# Designing a minibinder for mosquito twinfilin, substitution by substitution

A methionine sits on a surface helix of the ADF-H domain of *Aedes aegypti* twinfilin, among hydrophobic and positively charged neighbors. It marks the site facing our 63-residue minibinder.

Target sequence: QTGIKANAELLKFFGKCKDGKTRVLKVSIENEELALVDHKAVKKDWEKDYDALVKPLVEDDVPCYILYRLDYKIPTGYAWLLLSWVPEAATVRQKMLYASTKATLKLEFGSSNIKEEINATTKEETTLKGYQKHKI

Starting binder sequence: SRSKAEQVRDLNNQYMSVKKEFLREVQSLLDRGDMDDLERIIRLFIGFAGEFFQEMIDVLERQ

The two are predicted to dock like this:
């Protein structure tokens, strides 16, 4: 609908990040493109990595997508979590833009690889505890 | 876990909140006479609504 697609760098990294070494990547919408903002390597198991690696990526009032590798395997590789961070203080344009572009992100990354999804509007929802509450 | 009805109600509340903000923005753009930006925000809302209603359908179809 918006016409926003991943730029070349992000598409290349989508392929590379599935090599088993990447724990998390941060994606945002910049200049009408989905763009790679940051990424972090695996350090420990996925639960122990979660808060340490996700917290610095989540900026107050700045929306983003977080793709986080869970450690369990599925036929297409590892399972991933999509954390969509759209804070309440975001503008209505940002809220609509990120909601509208999420399907394209999922398709370009590989919808079959995304097994879990969280839409977070508060910092609490971006924590491991928030993930655990969401799953109940 | 939450029931389907609770999930759809939560989605409906989110939709209503964003819709209210959108309509305020439309009024502001009309007051300023910014027709190009008005078209842009309406197109964004159409995309948002489409994804939102698809999510509601997905919840209802889950078994």
């Amino acid at each position: 609908q918006t016409g926003i697609k991943a730029n070349a760098e992000l598409l290349k990294f989508f392929g590379k990040c599935k090599d088993g070494k990447t724990r998390v990547l941060k994606v945002s919408i910049e200049n009408e493109e989905l763009a790679l903002v940051d990424h972090k390597a695996v350090k420990k198991d996925w639960e122990k990595d979660y808060d340490a690696l996700v917290k610095p990526l989540v900026e107050d009032d700045v929306p983003c997508y977080i793709l986080y590798r869970l450690d369990y395997k599925i036929p297409t590789g590892y399972a991933w979590l999509l954390l969509s961070w759209v804070p309440e203080a975001a503008t209505v344009r940002q809220k609509m833009l990120y909601a509208s572009t999420k399907a394209t992100l999922k398709l370009e990354f590989g919808s079959s690889n995304i097994k879990e999804e969280i839409n977070a509007t508060t910092k609490e929802e971006t924590t491991l505890k928030g993930y655990q509450k969401h799953k109940i | 876990s939450r029931s389907k009805a609770e999930q759809v109600r939560d989605l409906n509340n989110q939709y209503m909140s964003v819709k209210k903000e959108f309509l305020r923005e439309v009024q502001s753009l009309l007051d300023r006479g910014d027709m190009d930006d008005l078209e842009r925000i309406i197109r964004l809302f159409i995309g948002f609504a489409g994804e939102f209603f698809q999510e509601m359908i997905d919840v209802l179809e889950r078994q």

All structures and changes in binding here are computed predictions, not measurements.

That methionine is target M96, initially surrounded by binder F22 from helix 1 and I41, L44, F45 and F48 from helix 2. Binder E21 forms a salt bridge with target K95, while binder E25 and D37 pair with target R93. Each variant is compared with the parent sequence, the best design so far.

## E to K at position 25

Problem: What does reversing a charge on helix 1 do?

Solution: E to K at position 25 is predicted to weaken binding. The lysine rests against target V92, but the salt bridge to target R93 is gone, and binder I41 loses that arginine too. Repulsion between positive charges may contribute.

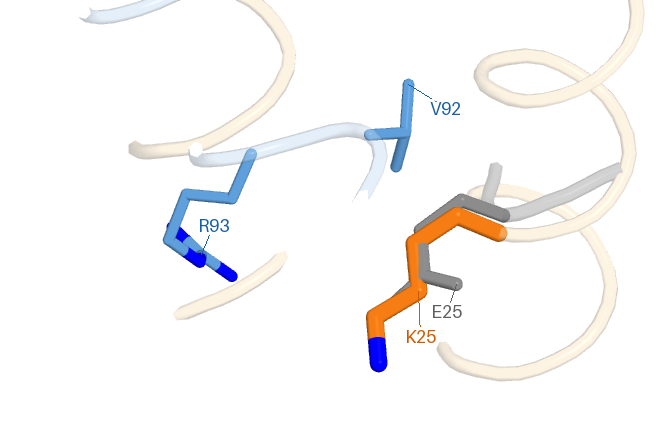
E to K at position 25 near target V92 and R93, with the old side chain gray, the new one orange and target residues blue. Only one of the repeated predictions is pictured each time, with dashes for its possible hydrogen bonds; a bond that most other predictions lack is treated as absent in the text.

## G to I at position 47

Problem: How does helix 2 respond when a glycine gains a side chain?

Solution: G to I at position 47 is predicted to strengthen binding, and is carried forward. Glycine only grazes target Q1 and S100, whereas isoleucine lies against target Q1 and T2. Binder V18 and E25 also gain contacts with target M96 and V92, respectively. Extra packing and a steadier helix are both plausible reasons.

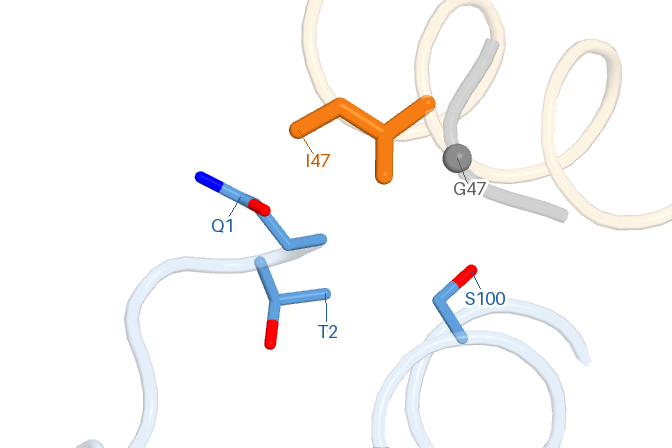
G to I at position 47, with target Q1, T2 and S100.

## E to V at position 25

Problem: Would a hydrophobic residue suit position 25?

Solution: E to V here is predicted to be highly damaging. Glutamate contacts target V92 in the parent sequence, but the variant cannot be placed reliably on the target. Lost charge and valine's poor fit in helices are possible causes.

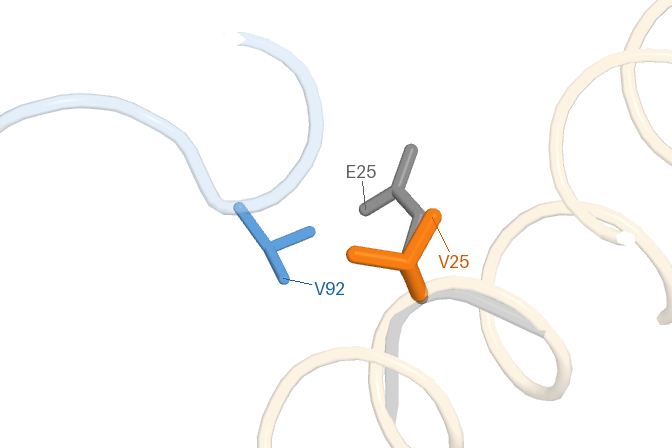
E to V at position 25, overlaid on the parent's pose beside target V92.

## E to M at position 21

Problem: Can methionine stand in for another glutamate on helix 1?

Solution: Weaker binding is predicted for E to M at position 21. Methionine keeps the contact with target V92 but cannot form the salt bridge to target K95, suggesting that the charge matters. Binder L44 also loses touch with target R93.

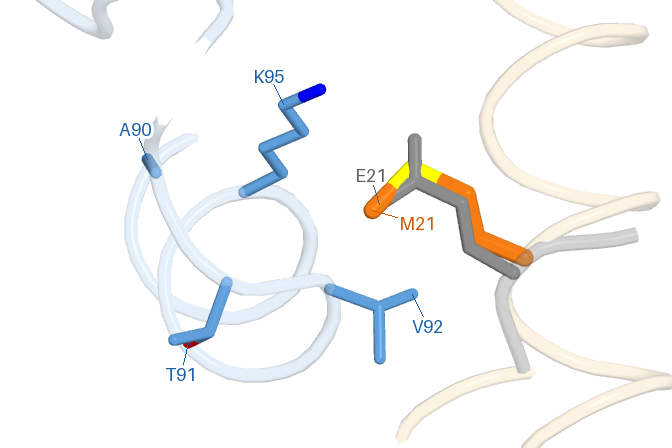
E to M at position 21, with target V92 and K95.

## L to N at position 44

Problem: What happens when leucine gives way to a polar residue of similar size?

Solution: L to N at position 44 is predicted to weaken binding sharply. Leucine nestles against target R93, M96 and L97, and the variant has no dependable bound structure. An amide probably finds too few hydrogen-bond partners on this greasy patch.

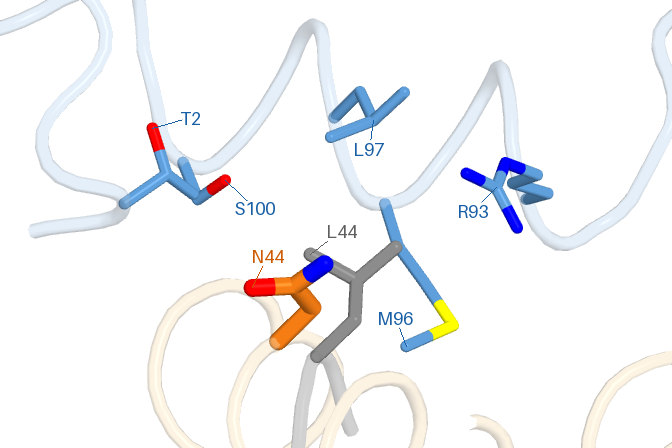
L to N at position 44, with target R93, M96 and L97.

## V to W at position 18, I to D at 41, F to N at 48

Problem: How does the binder fare with three neighbors of target M96 replaced?

Solution: Together, W18, D41 and N48 are predicted to be severely damaging. All three original residues touch target M96, with I41 also reaching target R93 and F48 target A99. No trustworthy complex emerges for the variant. Added bulk or polarity could disrupt this cluster, but the blame cannot be divided.

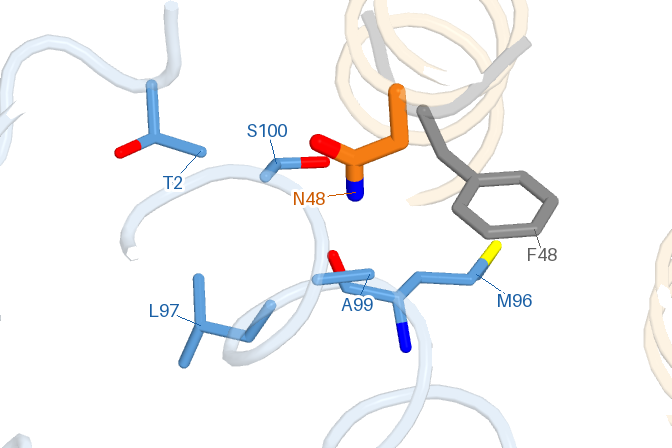
F to N at position 48, overlaid on the parent's pose near target M96, A99 and S100.

## L to Q at position 29

Problem: Does position 29 need its leucine?

Solution: L to Q at position 29 is predicted to be tolerated, and the parent sequence stays. Leucine merely brushes target R93, and glutamine makes no lasting contact, as might be expected at the rim. Binder I41 loses its contact with that arginine at no apparent cost.

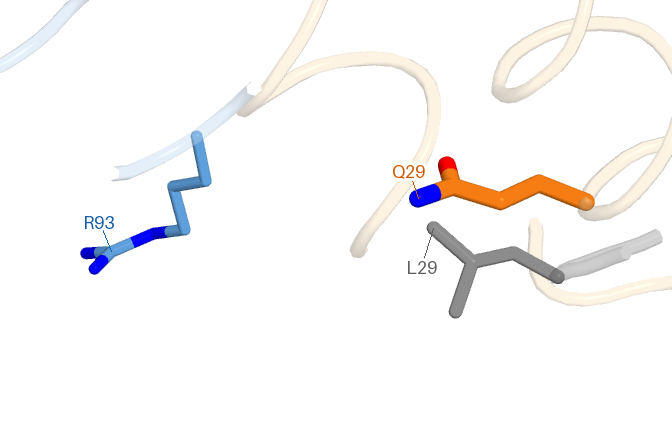
L to Q at position 29, with target R93.

## F to I at position 52

Problem: What comes of exchanging an aromatic ring for a smaller, branched side chain?

Solution: F to I at position 52 is predicted to strengthen binding greatly, giving a new parent sequence. Neither residue consistently touches the target, so contacts do not explain the gain. The binder's own packing may change.

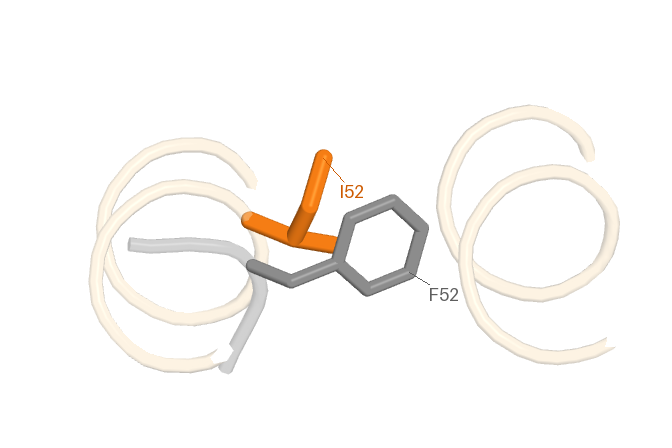
F to I at position 52, with no target residue close enough to draw.

## S to Q at position 1

Problem: Does a longer side chain at the binder's N terminus matter?

Solution: S to Q at position 1 leaves predicted binding about the same and is not kept. Serine skims target K135 and I136, while glutamine's backbone hydrogen-bonds to the backbone of I136. A bond between presumably mobile chain ends may be worth little.

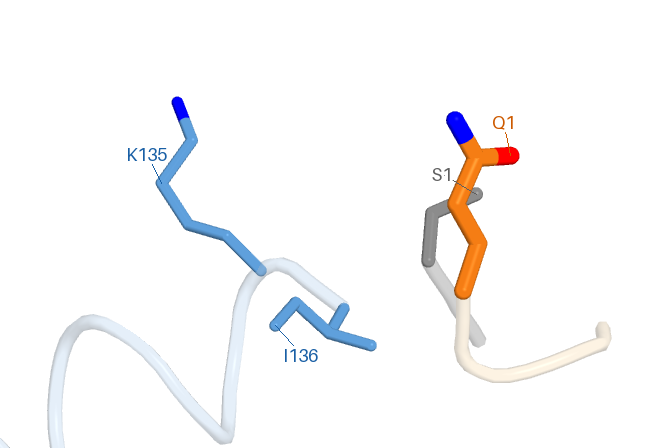
S to Q at binder position 1, with target K135 and I136.

## R to F at position 2, I to T at 47, F to V at 48

Problem: What if the N terminus gains a ring while two helix 2 residues shrink?

Solution: The combination of F2, T47 and V48 is predicted to weaken binding drastically. In the parent sequence, R2 grazes target I136, I47 meets target Q1 and T2, and F48 covers target M96 and A99. The variant's placement is uncertain. Reduced packing from helix 2 is a reasonable suspect, though no substitution is isolated.

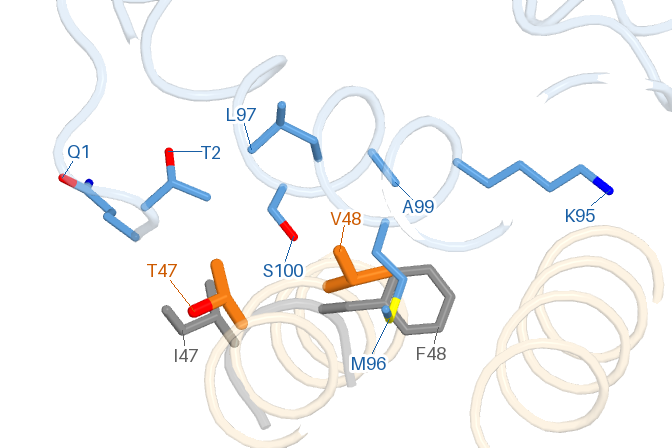
F to V at position 48 and I to T at 47, overlaid on the parent's pose near target Q1, T2, M96 and A99.

## L to R at position 44

Problem: Can arginine's long chain do leucine's job?

Solution: L to R at position 44 is predicted to be very damaging. Leucine sits on target M96 and L97, whereas the variant finds no convincing arrangement. A positive charge is probably costly to bury there, especially beside target R93.

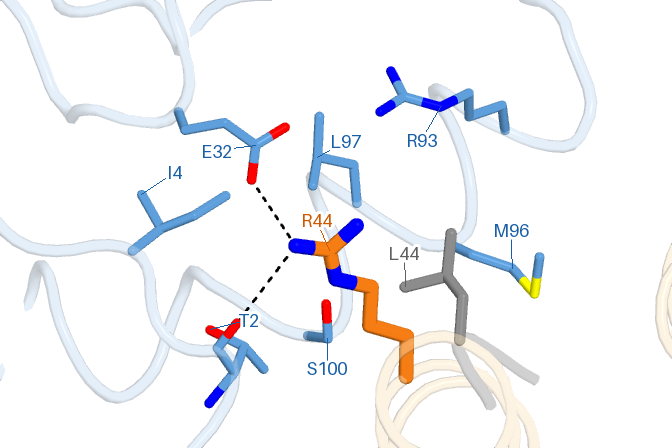
L to R at position 44, with target R93, M96 and L97.

## R to M at position 2, L to V at 44, E to Y at 51

Problem: What follows from removing two charges and shortening a leucine?

Solution: Much weaker binding is predicted with M2, V44 and Y51. Position 2 loses its faint touch on target I136, valine still reaches target M96 and L97, and position 51 shifts from target S100 to A99. Meanwhile, target R93 loses its salt bridges to binder E25 and D37 and its packing with binder I41. These losses may contribute, but cannot be traced to one substitution.

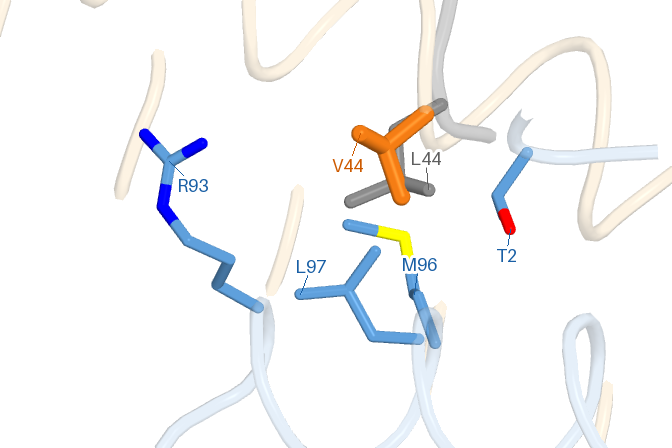
L to V at position 44, with target T2, R93, M96 and L97.

## L to M at position 44

Problem: How does an unbranched hydrophobic residue compare with leucine?

Solution: L to M at position 44 is predicted to be roughly neutral, so leucine stays. Methionine contacts target R93 and M96 in place of M96 and L97. Its flexible, nonpolar chain probably fills much the same space.

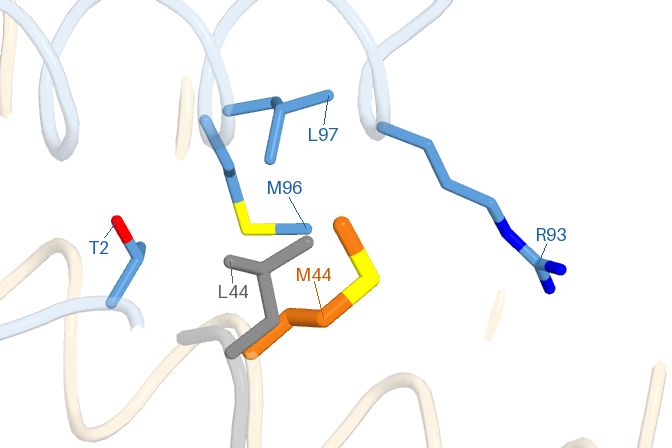
L to M at position 44, with target R93, M96 and L97.

## I to Q at position 41, A to D at 49, E to A at 51

Problem: What does redistributing polarity along helix 2 do?

Solution: The set of Q41, D49 and A51 is predicted to be advantageous and joins the parent sequence. Glutamine keeps isoleucine's contact with target R93 but not M96. Position 49 still has no steady partner, and alanine only skims target A99 and S100, where glutamate rested on S100.

Binder R2 gains a contact with target H134, yet binder V18 leaves target M96 and both salt bridges to target R93 disappear. These contacts do not readily explain the gain, which belongs to the trio as a whole.

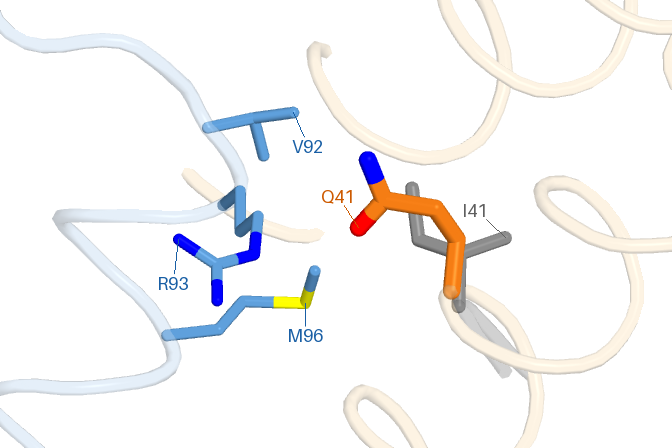
I to Q at position 41, with target V92, R93 and M96.

## Q to W at position 41

Problem: Does a large aromatic residue suit position 41?

Solution: Q to W here is predicted to weaken binding. Tryptophan touches target V92 and M96 as well as glutamine's partner R93, and binder V18 regains M96. However, binder E21 and E25 lose their packing against target K95 and V92, respectively. The bulky ring may nudge helix 1 out of place.

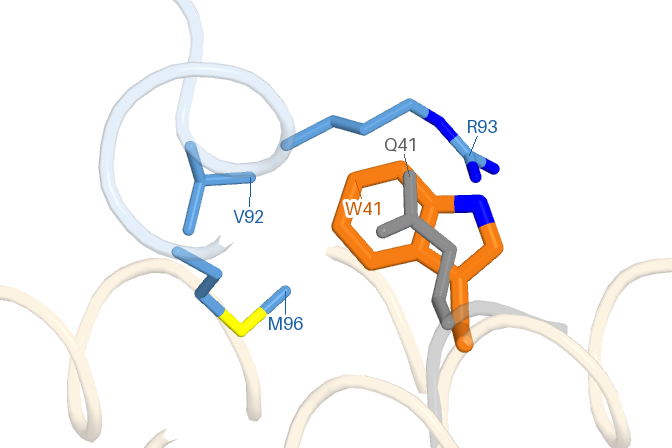
Q to W at position 41, with target V92, R93 and M96.

## L to V at position 44, I to E at 47, E to V at 55

Problem: What if a negative charge moves along helix 2 while position 44 shrinks?

Solution: V44, E47 and V55 are jointly predicted to weaken binding substantially. V44 keeps target M96 and L97 but loses R93. E47 retains target Q1 and T2, adding a hydrogen bond to the Q1 backbone. V55 gives up a salt bridge to target K102, while also removing a like charge near target E117. Binder R2 loses target H134. Both variants carrying V44 fare badly, hinting that valine is too short, though it is never tested alone.

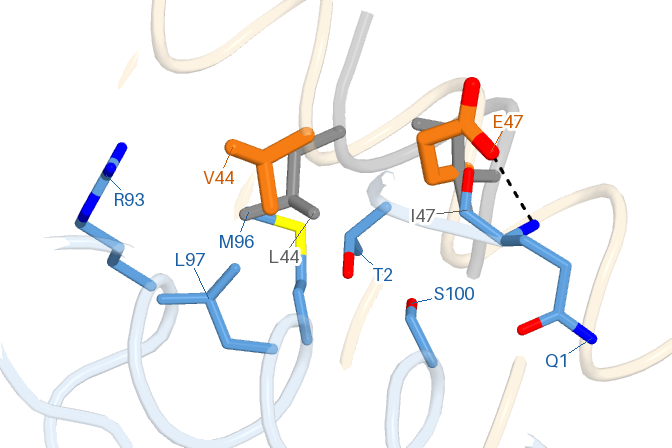
L to V at position 44 and I to E at 47, with target Q1, T2, R93, M96 and L97.

## E to W at position 21

Problem: Can a broad ring replace a charge pair?

Solution: E to W at position 21 is predicted to be strongly damaging. Tryptophan retains target V92 but loses both the packing and the salt bridge with target K95, although binder V18 regains target M96. As with methionine, the missing charge is a likely cause, perhaps compounded by bulk.

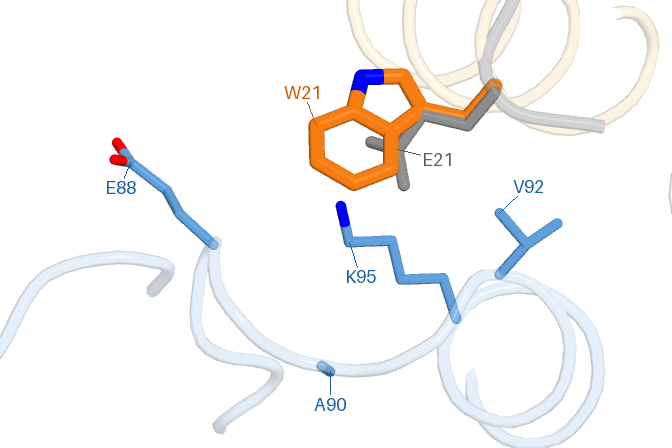
E to W at position 21, with target V92 and K95.

## The resulting design

The best design overall carries Q41, I47, D49, A51 and I52. Its complex is modelled with confidence, and it is predicted to bind far more strongly than the start.

Final sequence: SRSKAEQVRDLNNQYMSVKKEFLREVQSLLDRGDMDDLERQIRLFIIFDGAIFQEMIDVLERQ

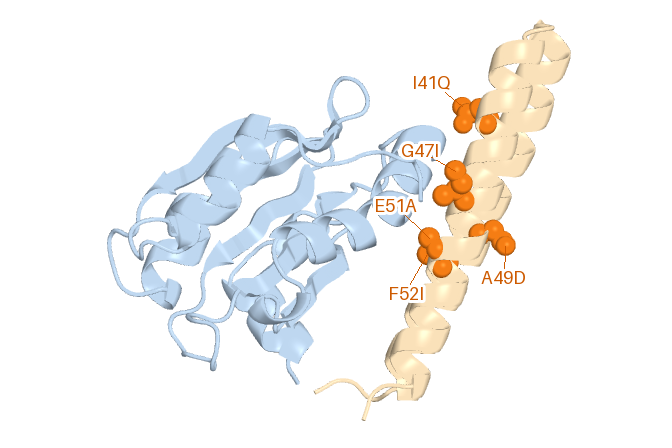
The final complex, with the target pale blue, the binder pale orange and side chains that differ from the start as orange spheres.

## What this target wants

The predictions favor a hydrophobic cluster around target M96, supplied by binder F22, L44, F45 and F48. Position 44 does well with leucine or methionine. At position 47, isoleucine is preferred to glycine and extends the interface to target Q1 and T2.

Around that core, they favor glutamate at binder position 21, paired with target K95, and at 25, beside target V92. In the final model, binder R2, Q41 and E55 also meet target H134, R93 and K102, respectively, though their separate contributions are uncertain. Salt bridges to target R93 appear dispensable. Away from direct contact, isoleucine is strongly favored over phenylalanine at binder position 52.

The predictions argue against polar or charged residues at binder position 44, hydrophobic replacements at 21, lysine or valine at 25, and tryptophan at 41. Valine at 44 and smaller residues at 48 also look risky, although that evidence comes only from combined substitutions.